Designing a minibinder against a TerB family tellurite resistance protein

The binder covers a mostly helical surface of a bacterial TerB family tellurite resistance protein, where nonpolar side chains lie among glutamines and charged residues. The binder itself has 63 residues and three helices.

Target sequence: MSQQYFSEDEWATLLQTPNMVIMAMTLADKTDPVSFLQETQAAIQIVANEQNRPDLTSDLAKSLTASMKEIDAKDSLQGEQLLLKKQFELLGILQNLKNASEGRKTTLDHFKQVGLILGNKVTAVQAREFKDWILSMARQIAEAVKEGGLFGIGGERISRDESEMLKAIEKALDVKI

Starting binder: SEEFDELAEKFERFLKRALGYEDEFDEDEREEFRKIFRRMYEIFKEENGGSFDDFVDYILSII

Structure prediction before any mutation:
Amino acid sequence: MSQQYFSEDEWATLLQTPNMVIMAMTLADKTDPVSFLQETQAAIQIVANEQNRPDLTSDLAKSLTASMKEIDAKDSLQGEQLLLKKQFELLGILQNLKNASEGRKTTLDHFKQVGLILGNKVTAVQAREFKDWILSMARQIAEAVKEGGLFGIGGERISRDESEMLKAIEKALDVKI
Amino acid sequence: SEEFDELAEKFERFLKRALGYEDEFDEDEREEFRKIFRRMYEIFKEENGGSFDDFVDYILSII
Repeated sequence: MSQQYFSEDEWATLLQTPNMVIMAMTLADKTDPVSFLQETQAAIQIVANEQNRPDLTSDLAKSLTASMKEIDAKDSLQGEQLLLKKQFELLGILQNLKNASEGRKTTLDHFKQVGLILGNKVTAVQAREFKDWILSMARQIAEAVKEGGLFGIGGERISRDESEMLKAIEKALDVKI
Repeated sequence: SEEFDELAEKFERFLKRALGYEDEFDEDEREEFRKIFRRMYEIFKEENGGSFDDFVDYILSII
């Protein structure tokens, strides 16, 4: 499953999916860049770990990951500077939002577009595998930022707001004509 | 420009505080940080005509 199956606009939409997952799960009630920078640090690492997962089943996720790694390699940035670049890109998205509600709508509209692309271009199995990858990343980010934001706490629970967003993402990805 | 350089110094200081978790930010400081980032991009775009990606690359080169 390669870029050739998709239009340039479709592929560009699919390439934004990890950023939209991070935005969906880390948006606060306000467009506060301090809290946002702190929360996205972990989220970006979780996405990177999921992209390098050896048991990833989705061929589309693998192809997107390869393209993103090629893009990252073009910058010659590594480590902390690459992390900062990704955070600044997300911060650029944040500063154009009026509030967290607008951010949630934007991310859900993105996932609806992804759902439509999948419905038109791939098999039901391929679509399910890719949606499962998206939801896996979203759930892990939700677990990492729950209740106080620090890692390593016992009793892992996702907040009610995060649980509702996970359900909304799944619903958006399953939208039909 | 001199305005951009002054803002970049403030931005770097705020960034180090935020990523180091060293101090709490009050509401005025959070708003100032937001305005600094936005204003730096406005100046960069006006002087260089580049994209947001070009702005990000530039900031990374001077921090």

All structures and binding outcomes here are computed; none comes from a laboratory measurement. Each variant is made from and compared with the parent, meaning the best design so far.

1. Q: In R30N/V56Y, the outgoing R30 on helix 2 forms a salt bridge with target D32 and contacts V34 and S35, while V56 on helix 3 rests against target K85 and F88. Where does predicted binding stand relative to the parent? A: Far behind. No reliable bound arrangement emerges. The lost charge pair or crowding by tyrosine could each be responsible.

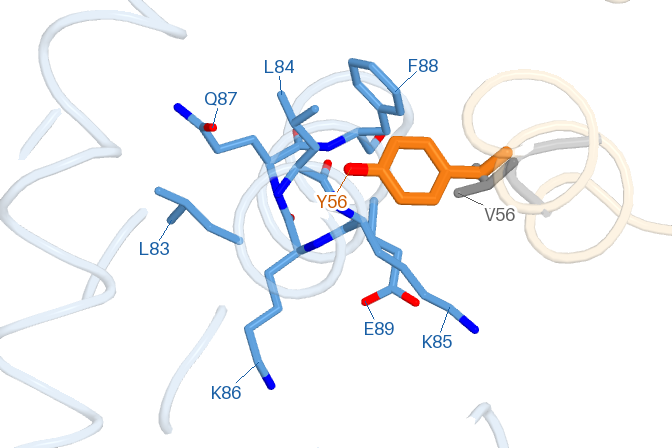
V56Y is overlaid on the parent's pose near target K85 and F88, with the old side chain gray, the new one orange and target residues blue. These views use one predicted model apiece and draw its polar contacts as dashes; the text follows the consensus of the predictions, so the two can differ.

2. Q: Y21N/F25I alters the binder's first loop, where Y21 hydrogen-bonds to the backbone of target Q38 and F25 covers target V34. Is predicted binding worse than the parent's? A: Yes, much worse. The binder cannot be placed with confidence, suggesting that one or both rings supply packing that smaller side chains cannot.

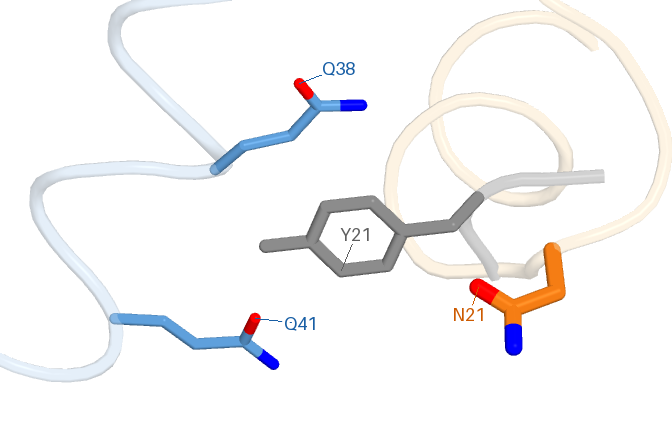
Y21N is laid onto the parent's pose beside target Q38 and Q41.

3. Q: D57Q/I59V replaces D57, which pairs with target K85, and I59, which touches target F88. Which way does predicted binding move? A: It hardly moves, and the parent stays. Q57 meets target L77, while V59 only grazes target F88. The salt bridge from position 57 appears dispensable.

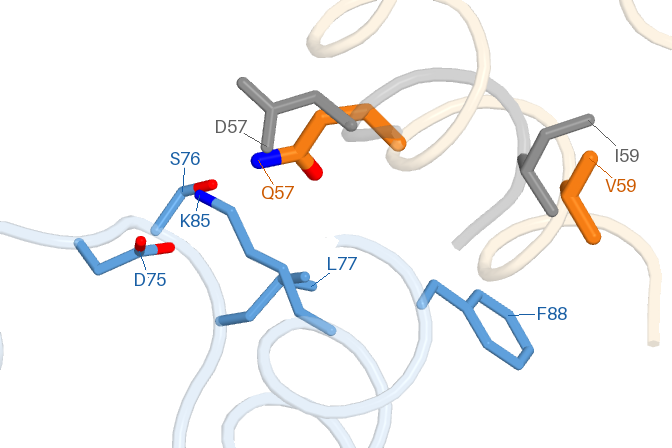
D57Q/I59V is shown with target L77, K85 and F88.

4. Q: L19G/V56D replaces L19, which lies against target L37, and V56, against target K85 and F88. Weaker or stronger in prediction? A: Much weaker, with no dependable pose. Glycine removes a nonpolar contact and may loosen helix 1, while aspartate probably pays a penalty for burying its charge beside target F88.

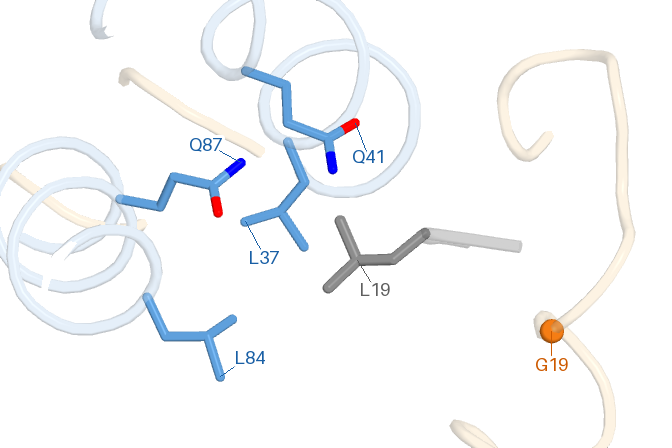
L19G is superimposed on the parent's pose near target L37 and Q41.

5. Q: Before A18F/F33V/F37I/F52V, the A18 backbone hydrogen-bonds to target Q38. F33 covers target P33, V34 and L37, F37 covers target L91 and Q95, and F52 covers target F88 and G92. Where does the variant stand in modelled binding? A: Far behind the parent. The binder sits differently, with F18 on another patch that includes target L27, L94 and A100. I37 retains the old partners, but V33 and V52 make little contact. Shrinking three rings while enlarging position 18 plausibly spoils the original fit.

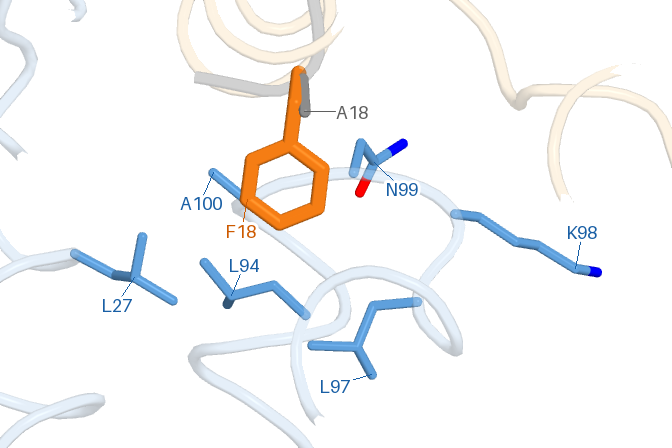
A18F appears near target L27, L94 and A100, with the old binder laid onto the new pose.

6. Q: D57S/L60A changes D57, the partner of target K85, and L60, which contacts target L77, Q81, L84, K85 and F88. Is it expected to bind worse than the parent? A: No, better, and both swaps carry forward. S57 hydrogen-bonds to target K85, and A60 still reaches target L84, K85 and F88. Binder D53 takes over the salt bridge, the S61 backbone bonds to target Q81, and F37 gains target F88 as F52 loses it. Smaller side chains may let helix 3 settle more snugly.

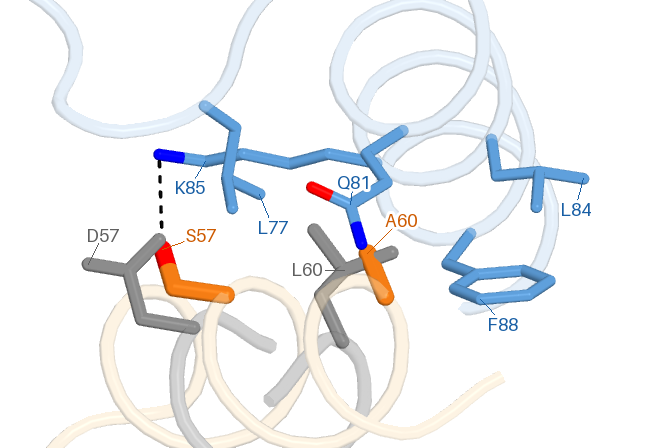
D57S/L60A is shown with target Q81, L84, K85 and F88.

7. Q: A18N/F52I replaces A18, whose backbone bonds to target Q38, and F52, which lies over target G92. In which direction does computed binding go? A: Sharply downward, leaving the placement uncertain. Glycine exposes a flat stretch of helix that may suit a ring better than branched isoleucine, and position 18 may have little spare room.

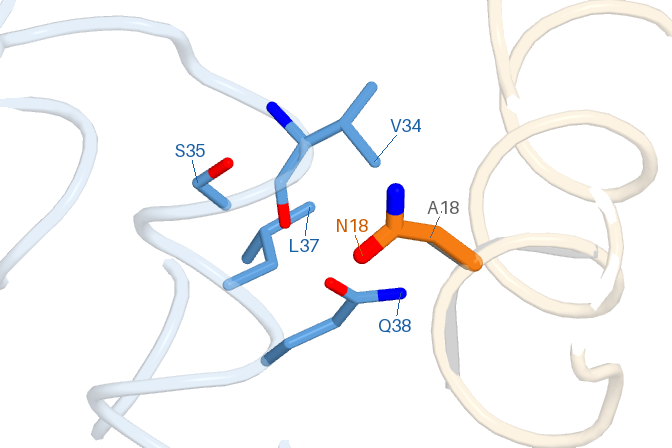
A18N is overlaid on the parent's pose near target V34 and Q38.

8. Q: R30K/I59L exchanges R30, which pairs with target D32 and touches V34, and I59, which meets target F88. Is predicted binding weaker or stronger? A: Stronger, making this the new parent. K30 keeps the salt bridge and touches target P33, while L59 stays on target F88. Binder positions 30 and 33 both lose target V34. Both swaps preserve chemistry, so shape may matter, but the contacts do not explain the gain.

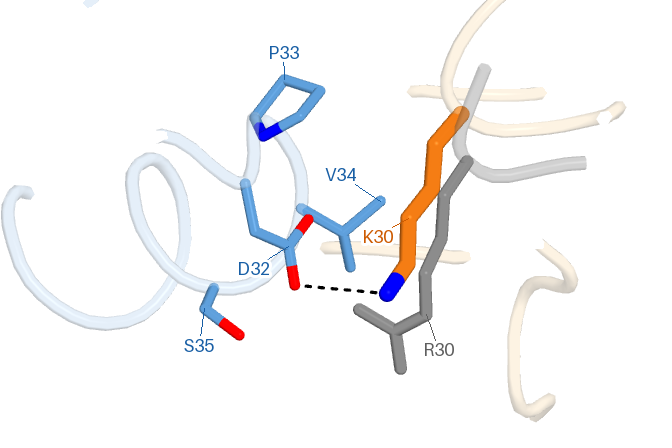
R30K is shown beside target D32, P33 and V34.

9. Q: K30S/F37L removes the lysine paired with target D32 and the ring touching target F88, L91 and Q95. Where does computed binding stand? A: Far behind the parent. S30 offers target D32 a hydrogen bond in place of the salt bridge, L37 misses target F88, and binder R38 loses its hydrogen bond to target Q95. Lost charge, shorter reach or both are likely causes.

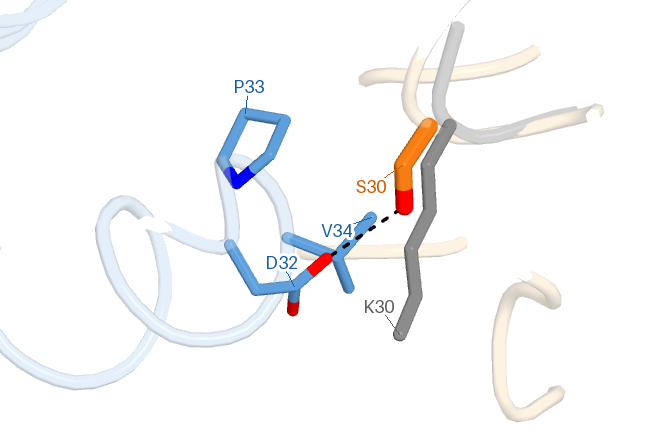
K30S is shown with target D32, P33 and V34.

10. Q: Before L19K/Y21E/R38K/V56E, L19 touches target L37 and Q41, Y21 meets target Q38, R38 bonds to target Q95, and V56 contacts target K85 and F88. Is modelled binding worse than the parent's? A: Yes, far worse, and no convincing complex forms. Three packing residues become charged, which probably makes them costly to bury.

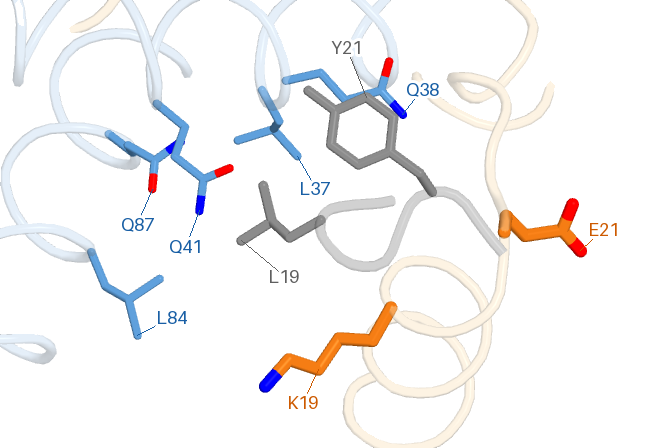
L19K/Y21E is laid onto the parent's pose near target L37, Q38 and Q41.

11. Q: D28E/F33L/D53E/V56A starts from D28, with no lasting target contact, and F33, on target P33 and L37. D53 pairs with target K85 near E89, and V56 touches target K85 and F88. Which way does predicted binding move? A: Upward, and all four swaps are kept. E28 remains uninvolved, L33 keeps target P33, and A56 keeps target F88. E53 both lies against and pairs with target K85, despite nearby acidic D75 and E89. Binder F52 gains target E89, while S57 loses its hydrogen bond. Alanine may make room for the longer acid, though no swap is tested alone.

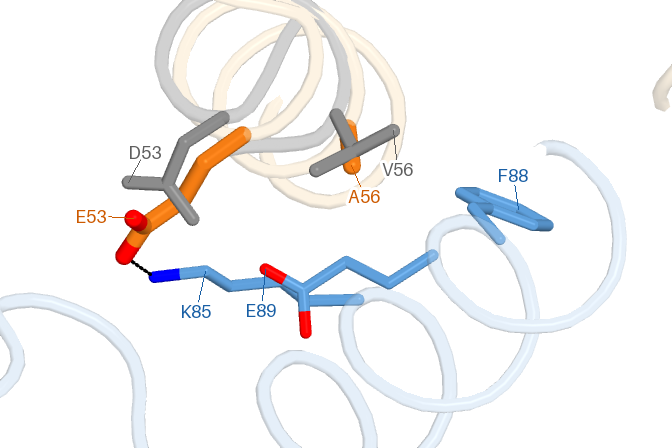
D53E/V56A is shown with target K85, F88 and E89.

12. Q: E12K/R38K changes E12, which has no consistent target partner, and R38, which hydrogen-bonds to target Q95. Weaker or stronger in prediction? A: Neither, so the parent stays. K12 is equally uninvolved and K38 only brushes target Q95, suggesting that this hydrogen bond contributes little.

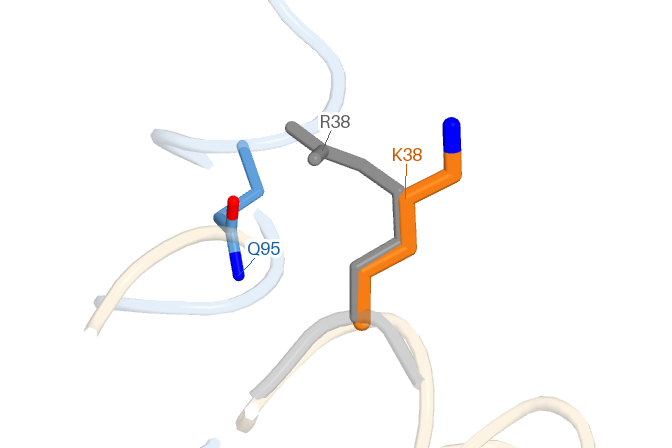
R38K is shown beside target Q95.

13. Q: A60F/S61N replaces A60, set against target L84, K85 and F88, and S61, whose backbone bonds to target Q81. Where does expected binding stand relative to the parent? A: Far behind, without a trustworthy pose. A ring at position 60 may push helix 3 away, although asparagine could also contribute.

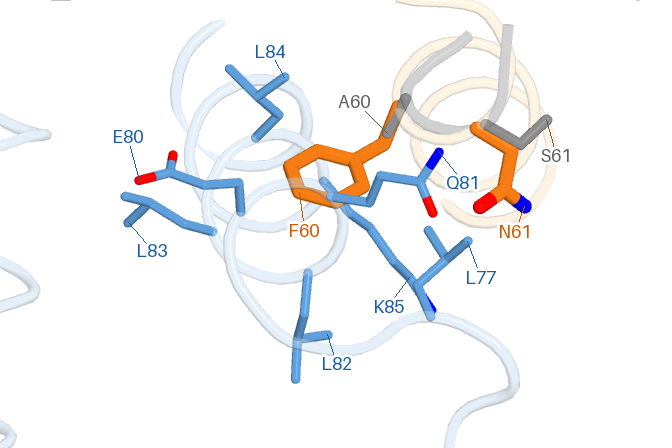
A60F/S61N is overlaid on the parent's pose near target Q81, L84 and K85.

14. Q: F52L/L59F alters F52, on target E89 and G92, and L59, on target F88. Is predicted binding worse than the parent's? A: Yes, by a wide margin. The binder adopts another pose, in which L52 has no stable contact and F59 touches target F88. A ring at position 59 apparently cannot replace the one at 52, and may itself be too bulky.

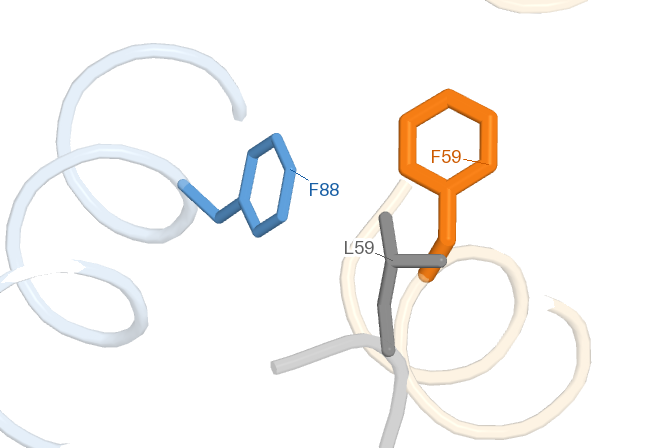
L59F is shown with target F88.

15. Q: F25L/L33F/E53D/S57E changes F25 on target V34, L33 on target P33, and E53 and S57 on target K85. In which direction does modelled binding go? A: Downward. L25 keeps its partner and F33 regains target L37, but helix 1 loses contacts with target L37 and Q41. The salt bridge passes to E57, which bonds to target S76 but approaches acidic D75, while D53 sits against target E89. Repulsion may outweigh the new contacts.

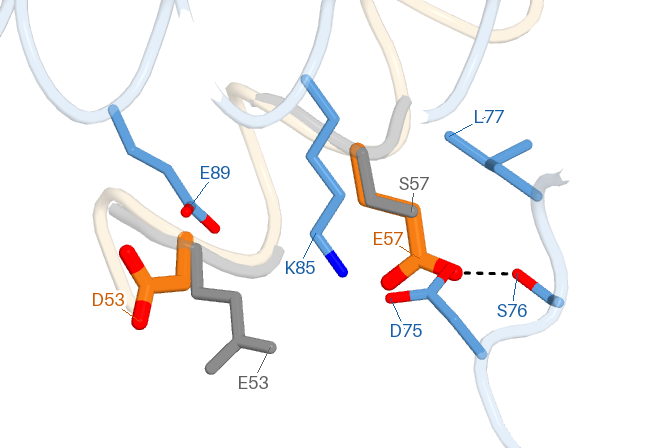
E53D/S57E is shown with target D75, S76, K85 and E89.

16. Q: E53D/A56R replaces the glutamate paired with target K85 and the alanine on target F88. Is computed binding weaker or stronger? A: Much weaker, and the binder finds no clear placement. Arginine probably crowds position 56 and brings positive charge near target K85, while the shorter acid may pair less easily.

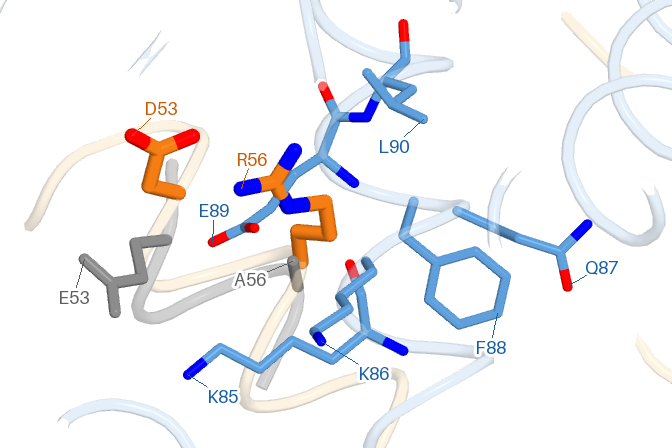
E53D/A56R is superimposed on the parent's pose near target K85, F88 and E89.

17. Q: Before R34L/F37N, R34 touches target P33 and bonds through its backbone to target Q95, while F37 covers target F88, L91 and Q95. Where does predicted binding stand? A: Behind the parent. L34 keeps target P33, and N37 touches target L91 and hydrogen-bonds to Q95 but misses F88. The new polar bond may not repay the lost aromatic packing.

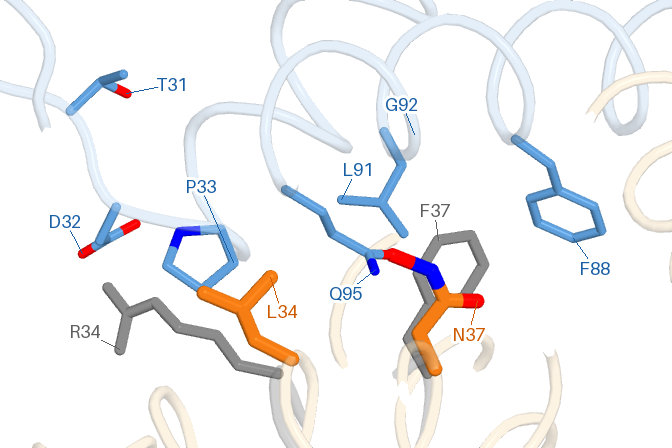
R34L/F37N is shown with target P33, F88, L91 and Q95.

18. Q: Y21R/A60L swaps Y21, against target Q38, and A60, against target L84, K85 and F88. Is it expected to bind worse than the parent? A: Yes, far worse. R21 only skims target Q38 and Q41, and L60 keeps alanine's partners. Binder L19 loses target Q41 and F52 loses target E89. Since the starting design accommodates L60, suspicion falls on the lost tyrosine, though added bulk may also count.

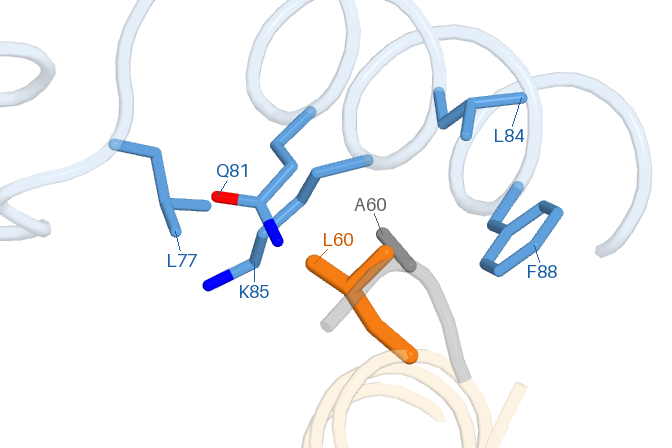
A60L is shown with target L84, K85 and F88.

19. Q: F25L/K30R/A56R/A60L changes F25 on target V34, K30 on target D32 and P33, and two alanines that both touch target F88. Weaker or stronger in prediction? A: Much weaker, with no credible pose. L25, R30 and L60 each occur in other designs that dock, so R56 is the likeliest cause, though it is never tested alone.

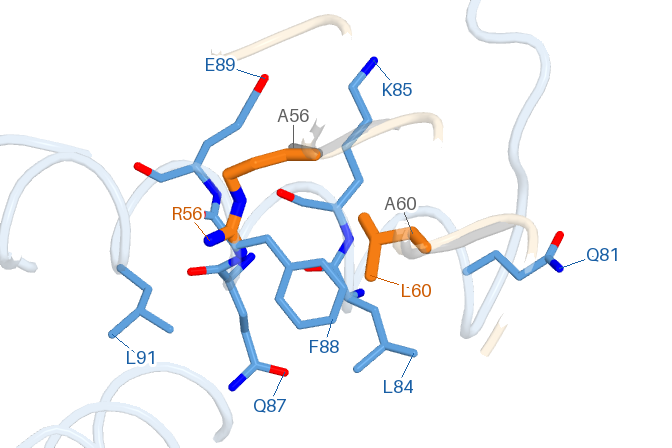
A56R/A60L is laid onto the parent's pose near target L84, K85 and F88.

The best design is variant 11, which is predicted to bind far better than the start. It combines D57S/L60A, R30K/I59L and D28E/F33L/D53E/V56A.

Final binder: SEEFDELAEKFERFLKRALGYEDEFDEEEKEELRKIFRRMYEIFKEENGGSFEDFASYLASII

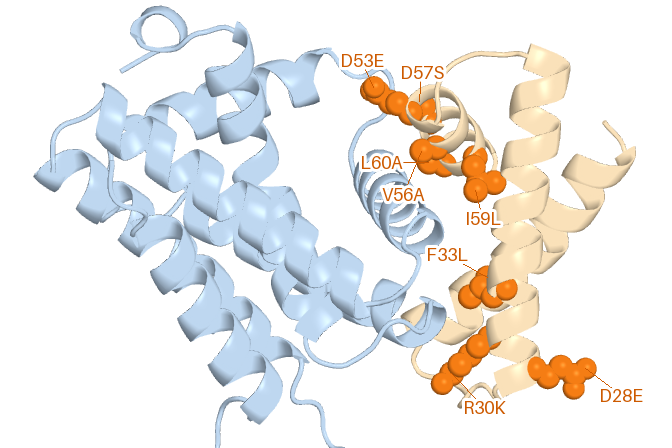
The final complex shows the target in pale blue and the binder in pale orange, with side chains that differ from the start as orange spheres.

The predictions favor a binder that surrounds target F88 with nonpolar side chains, here F11, L15, F37, A56, L59 and A60. On helix 3 they favor small residues at 56, 57 and 60, a ring at 52 over target G92, and glutamate at 53 to pair with target K85. Across target P33, V34, L37 and Q38, they favor a small A18, nonpolar L19 and L33, and aromatic Y21 and F25, with lysine at 30 to pair with target D32. Binder positions 12 and 38 appear more tolerant.

Because the swaps come in groups, these preferences are inferences. With that caution, the predictions favor avoiding bulk or charge at 56, rings at 59 and 60, loss of the positive charge at 30, and smaller or polar replacements for the packing residues at 19, 21, 25, 37 and 52.